The target is the protein component of ribonuclease P from Betaproteobacteria, part of the enzyme that trims the 5′ ends of precursor tRNAs. The site spans a short helix, neighboring strands and their loops, mixing nonpolar side chains with several arginines.

Target sequence: MDVLNPENLDFSFPDKRRLHAAAEFSQVFAARRVLRGSFFNLHYLAVRPTALPAGIGARIGLVVAKKLARRAVQRNLLKRLAREAFRHAHGGLPPYDLVLRLSRPVAGSLQAETRHAWRADIDQLLGRLAGLAQRQGQN

The starting binder is an antibody Fv: VH: QVQLQESGPGLVKPSQTLSLTCTVSAYSISDGDFWNWIRQHPGKGLEWIGYINFVGITNYNPSLKSRVTISRDTSKNQFSLKLSSVTAADTAVYYCARIDVGKGNESWGQGTTLTVSS VL: DIQMTQSPSSLSASVGDRVTITCRASQNIGDYLAWYQQKPGKVPKPLIYSASNLYSGVPSRFSGSGSGTDFTLTISSLQPEDVATYFCHQVYLGTETFGAGTKLELK

Folding the sequences together gives this model.
Amino acid sequence: MDVLNPENLDFSFPDKRRLHAAAEFSQVFAARRVLRGSFFNLHYLAVRPTALPAGIGARIGLVVAKKLARRAVQRNLLKRLAREAFRHAHGGLPPYDLVLRLSRPVAGSLQAETRHAWRADIDQLLGRLAGLAQRQGQN
Amino acid sequence: QVQLQESGPGLVKPSQTLSLTCTVSAYSISDGDFWNWIRQHPGKGLEWIGYINFVGITNYNPSLKSRVTISRDTSKNQFSLKLSSVTAADTAVYYCARIDVGKGNESWGQGTTLTVSS
Amino acid sequence: DIQMTQSPSSLSASVGDRVTITCRASQNIGDYLAWYQQKPGKVPKPLIYSASNLYSGVPSRFSGSGSGTDFTLTISSLQPEDVATYFCHQVYLGTETFGAGTKLELK
């Protein structure tokens, strides 16, 4: 299916759990907090300057520079892996704003081993964030 | 070791645009951190001008925002300051600086003096 | 915008004295505060990041404390080479502000 149509992008991934505006991304980066992985860095903002409705929980944005993932199929695959990993982890995540950012060029091949390594890196970053928040904000 | 070096003209006439460039070595400006311009007027304290971050997002001192543009050239690993409509009040030492969140690695250029004079 | 009030503006002390310099933010900035030392004619030198963490190569007589709105730089036993101007610097969420500075002189 064509993933370039945003209206079809995520029926299982609520729009309210995504970062959309440039200002939201800017605030997460300006928090200057990052967990570094093998392929991705996870930036996080623990205390939102503007309150959100109760029950929103964690929100995520994705940054994939075109020079690091030149083909649209690569970028769309990364988006899908990130959203799936986030959806599965969401109930255990603190109510932070997150930006997952690709930090390494991707290989030209989209082999299963590469996709498994990307997904594993995202999972470990989200797990580390949950662990960090548990140590700081138990309750 | 990350090193930053300012370059620019040293002397600029009133009403012209100041243009300074910071060249960064040993670290890609697109990999992380915040790439800042800071100035110091003669005998005064430090004034933050603005930054461009590792994804190209800029933020500026509100008092200067209408005259400031910060940009980058990732292929040359440089970031630049343009300050328009300069007056004698813009005479200062200008620094570029890297701020690394989480590690406390900060790197400053040695500064370049800019004089605004007829 | 976030205002940083630094005090005192100047101070004289003797070798061996404990020196305390403070900064107060106009709003909660968490631990997003740094301290700098600047000697005449020199580039500012970072001392402290994240309110309390010592930058590599900085003598252990320097320490930082505080969070939220009230921050302190302490020199436990003043040395002659510590004569300088000291600045705090807030980096909370987008814009940045320096304190006005504290000139430290030897008595």

All structures and binding outcomes here come from computational prediction, and none has been measured in an experiment. Numbering runs sequentially along each chain, without an antibody numbering scheme. Binder residues carry the label VH or VL, and unlabeled residues belong to the target. Each mutant is made from the current lead, initially the starting design.

We begin with VH F34L, VH V55G and VL Y32R together. VH F34 rests against F29, A30 and R32, and VH V55 against F29 and R101. VL Y32 touches A31 and R33 and hydrogen-bonds to the A31 backbone. Set against the current lead, this mutant is predicted to bind far more poorly. It has no reliable bound structure, and we cannot divide the blame among the replacements.

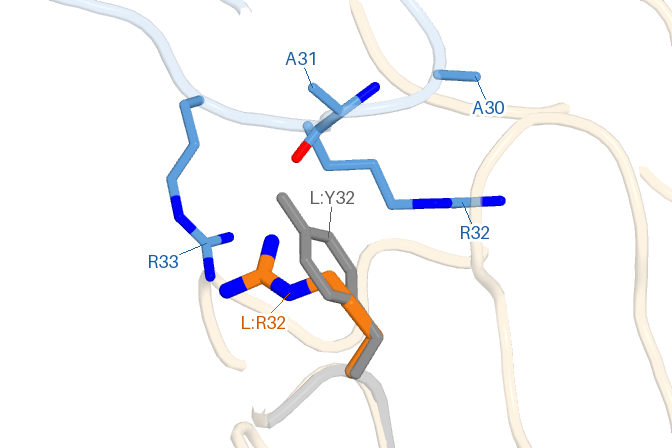
VL Y32R near target A31, R32 and R33, with the mutant laid onto the earlier pose; close-ups show old side chains gray, new ones orange and target residues blue. Each close-up shows one of several predicted models, with close polar atoms joined by dashes; the text follows the consensus of the predictions, so the two can differ.

VH F54Q changes a CDR-H2 ring that lies against F29, H43 and R101. The mutant is the weaker binder in the prediction, by a wide margin, and its placement is uncertain. Glutamine probably cannot supply the flat, nonpolar face that suits these neighbors.

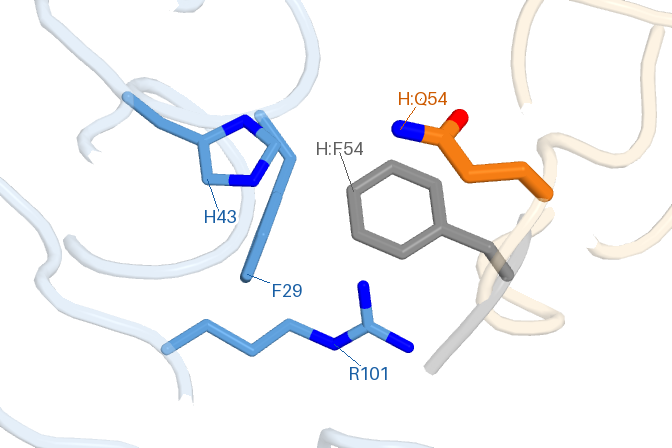
VH F54Q with target F29, H43 and R101.

VH V55I adds one carbon to the valine touching F29 and R101. With it, the modeled binder holds the target much less firmly. No dependable pose emerges to explain why, though space here may be tight.

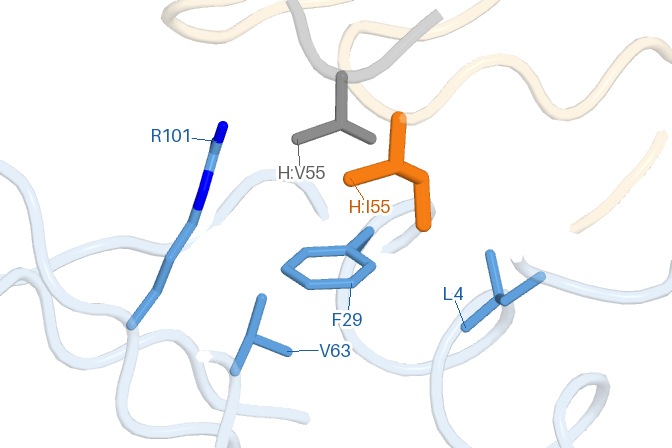
VH V55I with target L4, F29, V63 and R101.

The next mutant combines VH F54Q, VH V101Q and VL Y32D. VH F54 and VL Y32 have the contacts already described, while VH V101 only grazes R32. Modeling suggests a large loss of affinity, with no settled binding mode. VH F54Q alone is similarly damaging, so we learn little about its companions.

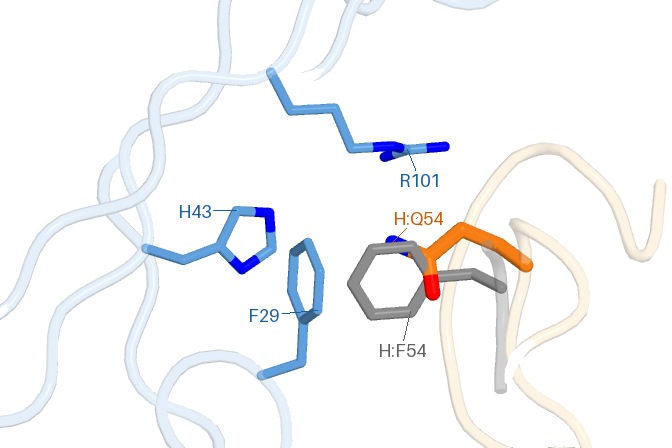
VH F54Q with target F29, H43 and R101, the mutant overlaid on the earlier pose.

Now take VL Y32D alone, replacing the tyrosine that touches A31 and R33 and bonds to the A31 backbone. Its predicted binding is inferior to that of the current lead. The aspartate forms a salt bridge with R33, but the tyrosine's packing and hydrogen bond are gone. An exposed salt bridge competes with water, and this one probably cannot repay the lost nonpolar contact.

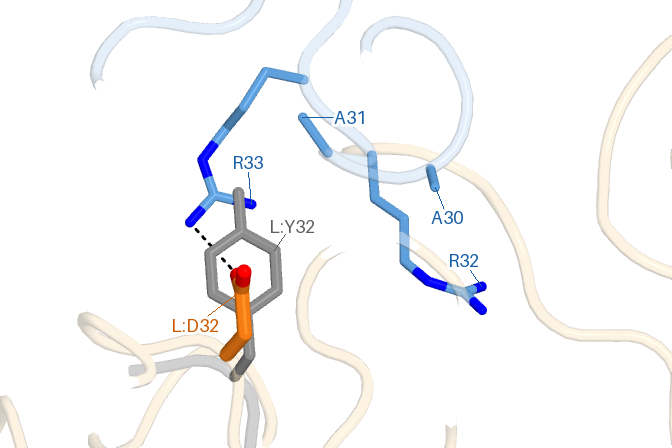
VL Y32D with target A30, A31, R32 and R33.

VH F54G removes the side chain lying against F29, H43 and R101. This mutant is computed to be much the weaker binder and cannot be placed with confidence. Glycine presumably leaves a gap and loosens the loop.

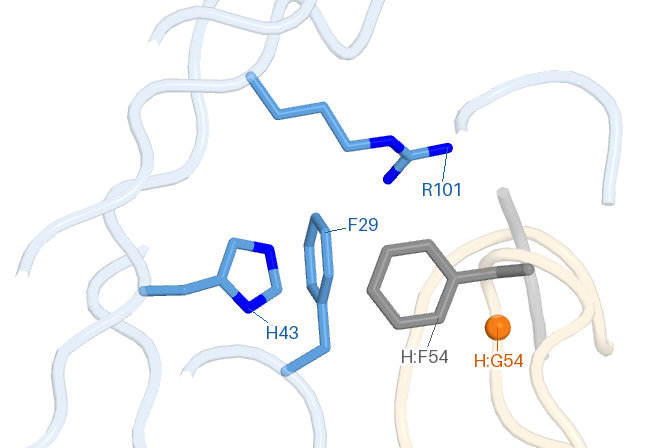
VH F54G with target F29, H43 and R101.

Consider VH Y51L, VH V55F and VL L93R. VH Y51 brushes A30 and R32, VH V55 touches F29 and R101, and VL L93 sits among A30, A31, L45 and P49. With these replacements, the predicted hold on the target is far looser, and the pose is unresolved. Crowding at VH 55 and charge in a nonpolar patch are both plausible causes, but neither is isolated.

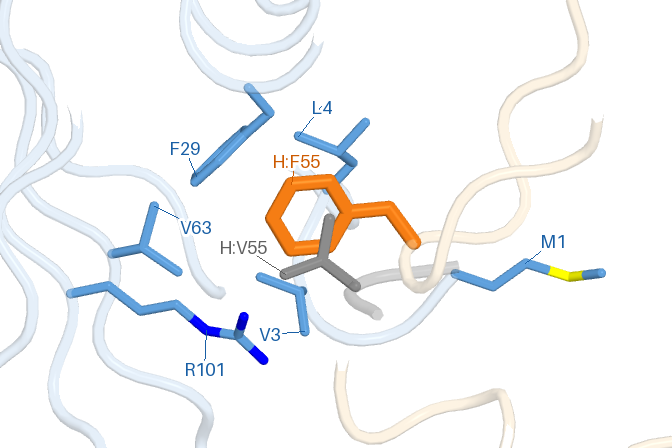
VH V55F with nearby target residues, including L4, F29, V63 and R101.

VH F34L, on its own, changes the CDR-H1 ring that meets F29, A30 and R32. The model indicates a steep fall in affinity and offers no trustworthy complex. Leucine is also hydrophobic, so the ring's size and shape probably matter. This replacement could by itself account for our first mutant's result.

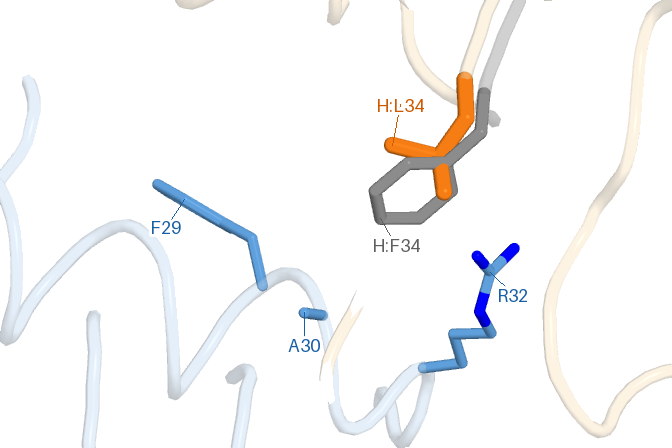
VH F34L with target F29, A30 and R32, the mutant superposed on the earlier pose.

VH I57M alters a CDR-H2 residue resting on S26 and F29. Compared with the current lead, its predicted binding is superior. Methionine keeps those contacts and reaches A22 and F25, probably because its long, flexible chain can follow the helix surface. VH S30 loses a backbone hydrogen bond to R101, and VH V55 loses contact with the same arginine. This mutant becomes the current lead.

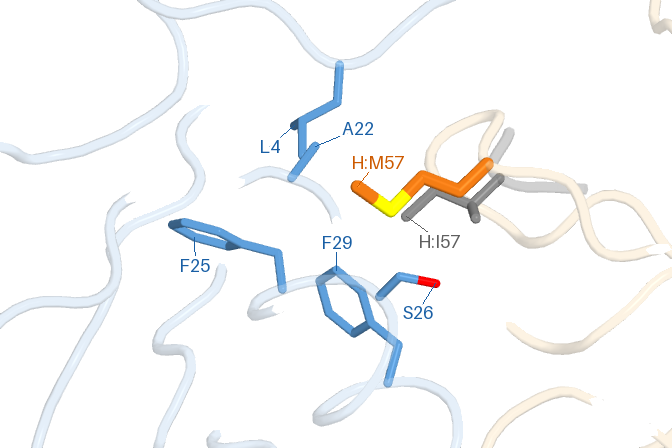
VH I57M with target L4, A22, F25, S26 and F29.

VH F54Y adds a hydroxyl to the ring beside F29, H43 and R101. Built from the new lead, it is predicted to be the far weaker binder, with no convincing pose. Aromatic character is apparently not enough. Taken with glutamine and glycine, tyrosine suggests a snug site that needs filling but tolerates no added polar group.

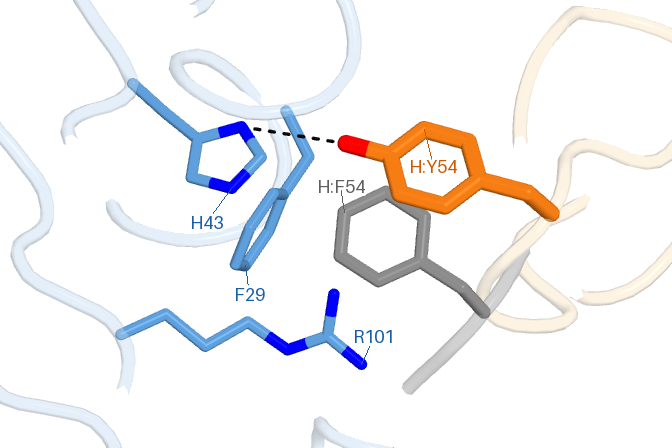
VH F54Y with target F29, H43 and R101.

Next come VH D31E, VH Y51F and VL D31Q. In the current lead, VH D31 makes a backbone hydrogen bond with R101, VH Y51 lightly touches A30 and R32, and VL D31 forms a salt bridge with R33. The modeled mutant grips the target much less firmly, and its position is unclear. Neutralizing the partner of R33 may contribute, although any of these replacements could be responsible.

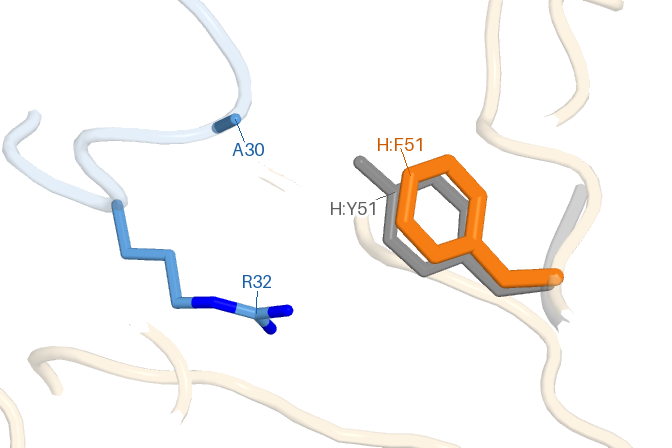
VH Y51F with target A30 and R32, the mutant laid onto the earlier pose.

Another mutant carries VH D31Y, VH Y51L and VH V55I. The original residues respectively bond to R101, skim A30 and R32, and touch F29. Modeling points to a sharp drop in affinity, without a credible pose. VH V55I, already costly alone, may be sufficient explanation.

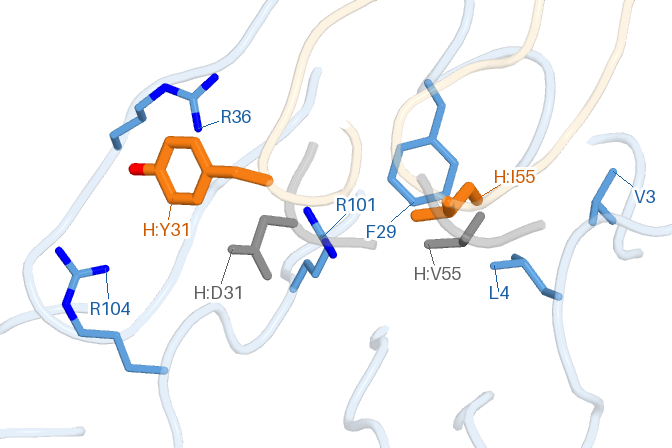
VH V55I and VH D31Y with nearby target residues, including F29, R36, R101 and R104.

VH G102L puts a side chain on a CDR-H3 glycine that scarcely reaches R32. Against the current lead, its computed binding is superior. Leucine packs against R32 and R33, while VL Y32 loses its contact with R33. Arginine has a hydrocarbon stem beneath its charged tip, and covering those stems likely explains the gain. We carry this replacement forward.

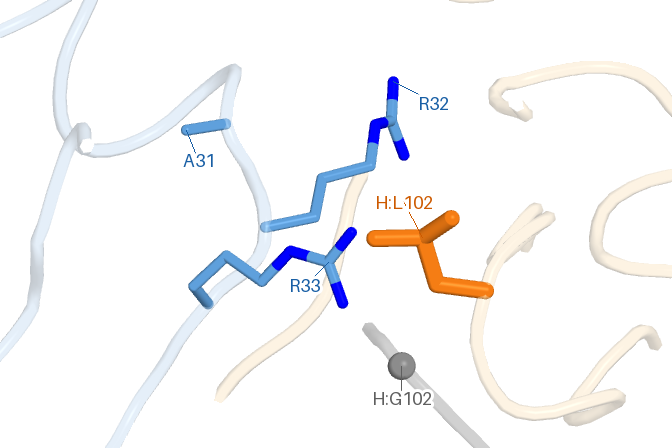
VH G102L with target A31, R32 and R33, the old binder laid onto the new pose.

Now combine VH W35L, VL G30S and VL V91Y. Neither VH W35 nor VL G30 touches the target consistently, while VL V91 lies against R32. The mutant is predicted to be the stronger binder and becomes the current lead. VH L35 still makes no steady contact, VL S30 meets V47, and VL Y91 stays on R32.

The pose also shifts. VH D31 gains a salt bridge with R101, VH N59 hydrogen-bonds to S26, and VH I99 trades a backbone hydrogen bond with R32 for packing against it. VH F34 leaves R32, and VH M57 leaves F25. The benefit may come from this overall reseating, and no single replacement can take the credit.

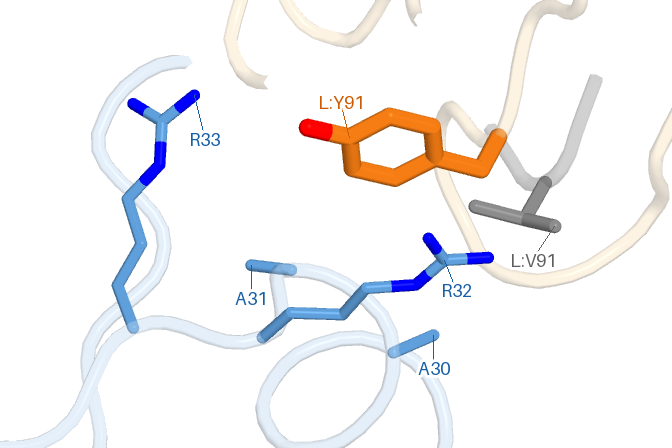
VL V91Y with target A30, A31, R32 and R33.

VL Y32I replaces a tyrosine that now touches A31, R33 and L45 and hydrogen-bonds to the A46 backbone. In the prediction, the mutant holds the target about as firmly, and the current lead stays. Isoleucine retains only the A31 contact, so the contacts do not fully explain the tie. Alongside the aspartate result, obtained on an earlier lead, it suggests that nonpolar contact with A31 matters more than the hydrogen bond.

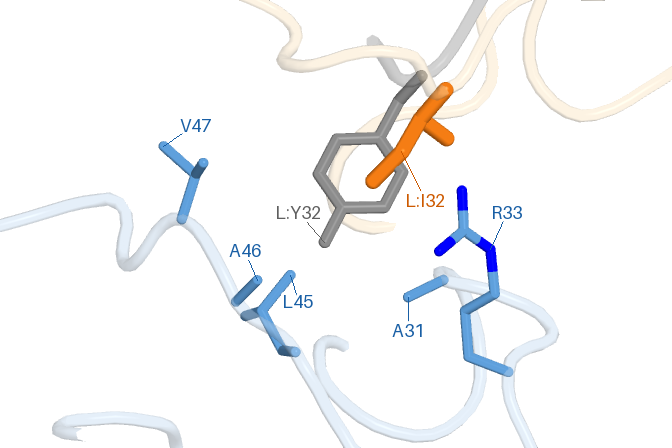
VL Y32I with target A31, R33, L45, A46 and V47.

The best design overall carries VH W35L, VH I57M, VH G102L, VL G30S and VL V91Y. It is predicted to bind far better than the starting design, with a confidently modeled interface.

Final sequence: VH: QVQLQESGPGLVKPSQTLSLTCTVSAYSISDGDFLNWIRQHPGKGLEWIGYINFVGMTNYNPSLKSRVTISRDTSKNQFSLKLSSVTAADTAVYYCARIDVLKGNESWGQGTTLTVSS VL: DIQMTQSPSSLSASVGDRVTITCRASQNISDYLAWYQQKPGKVPKPLIYSASNLYSGVPSRFSGSGSGTDFTLTISSLQPEDVATYFCHQYYLGTETFGAGTKLELK

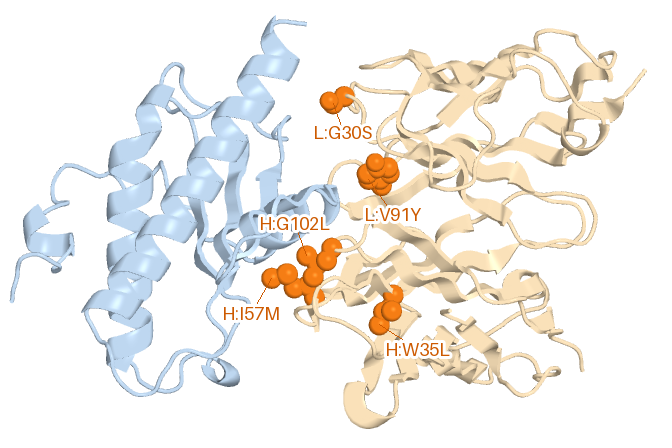
The final complex, with the target pale blue, the binder pale orange and side chains that differ from the start as orange spheres.

What does this target want? The predictions favor closely fitted nonpolar side chains around F29: phenylalanine at VH 34 and VH 54, valine at VH 55 and methionine at VH 57. They also favor leucine over glycine at VH 102, which in the final pose lies against V34 and R36. VL 32 accepts tyrosine or isoleucine beside A31.

Other contacts support the modeled interface but have not been tested singly. VL L93 covers L45 and P49, and VL Y91 packs against R32. The acidic VH D31, VL D31 and VL E96 pair with R101, R33 and R32, respectively.

The predictions argue against even conservative replacements at VH 34, VH 54 and VH 55, and against giving up packing at VL 32 for a salt bridge. On this arginine-rich surface, they favor preserving the fit around F29 and extending contact at its edges.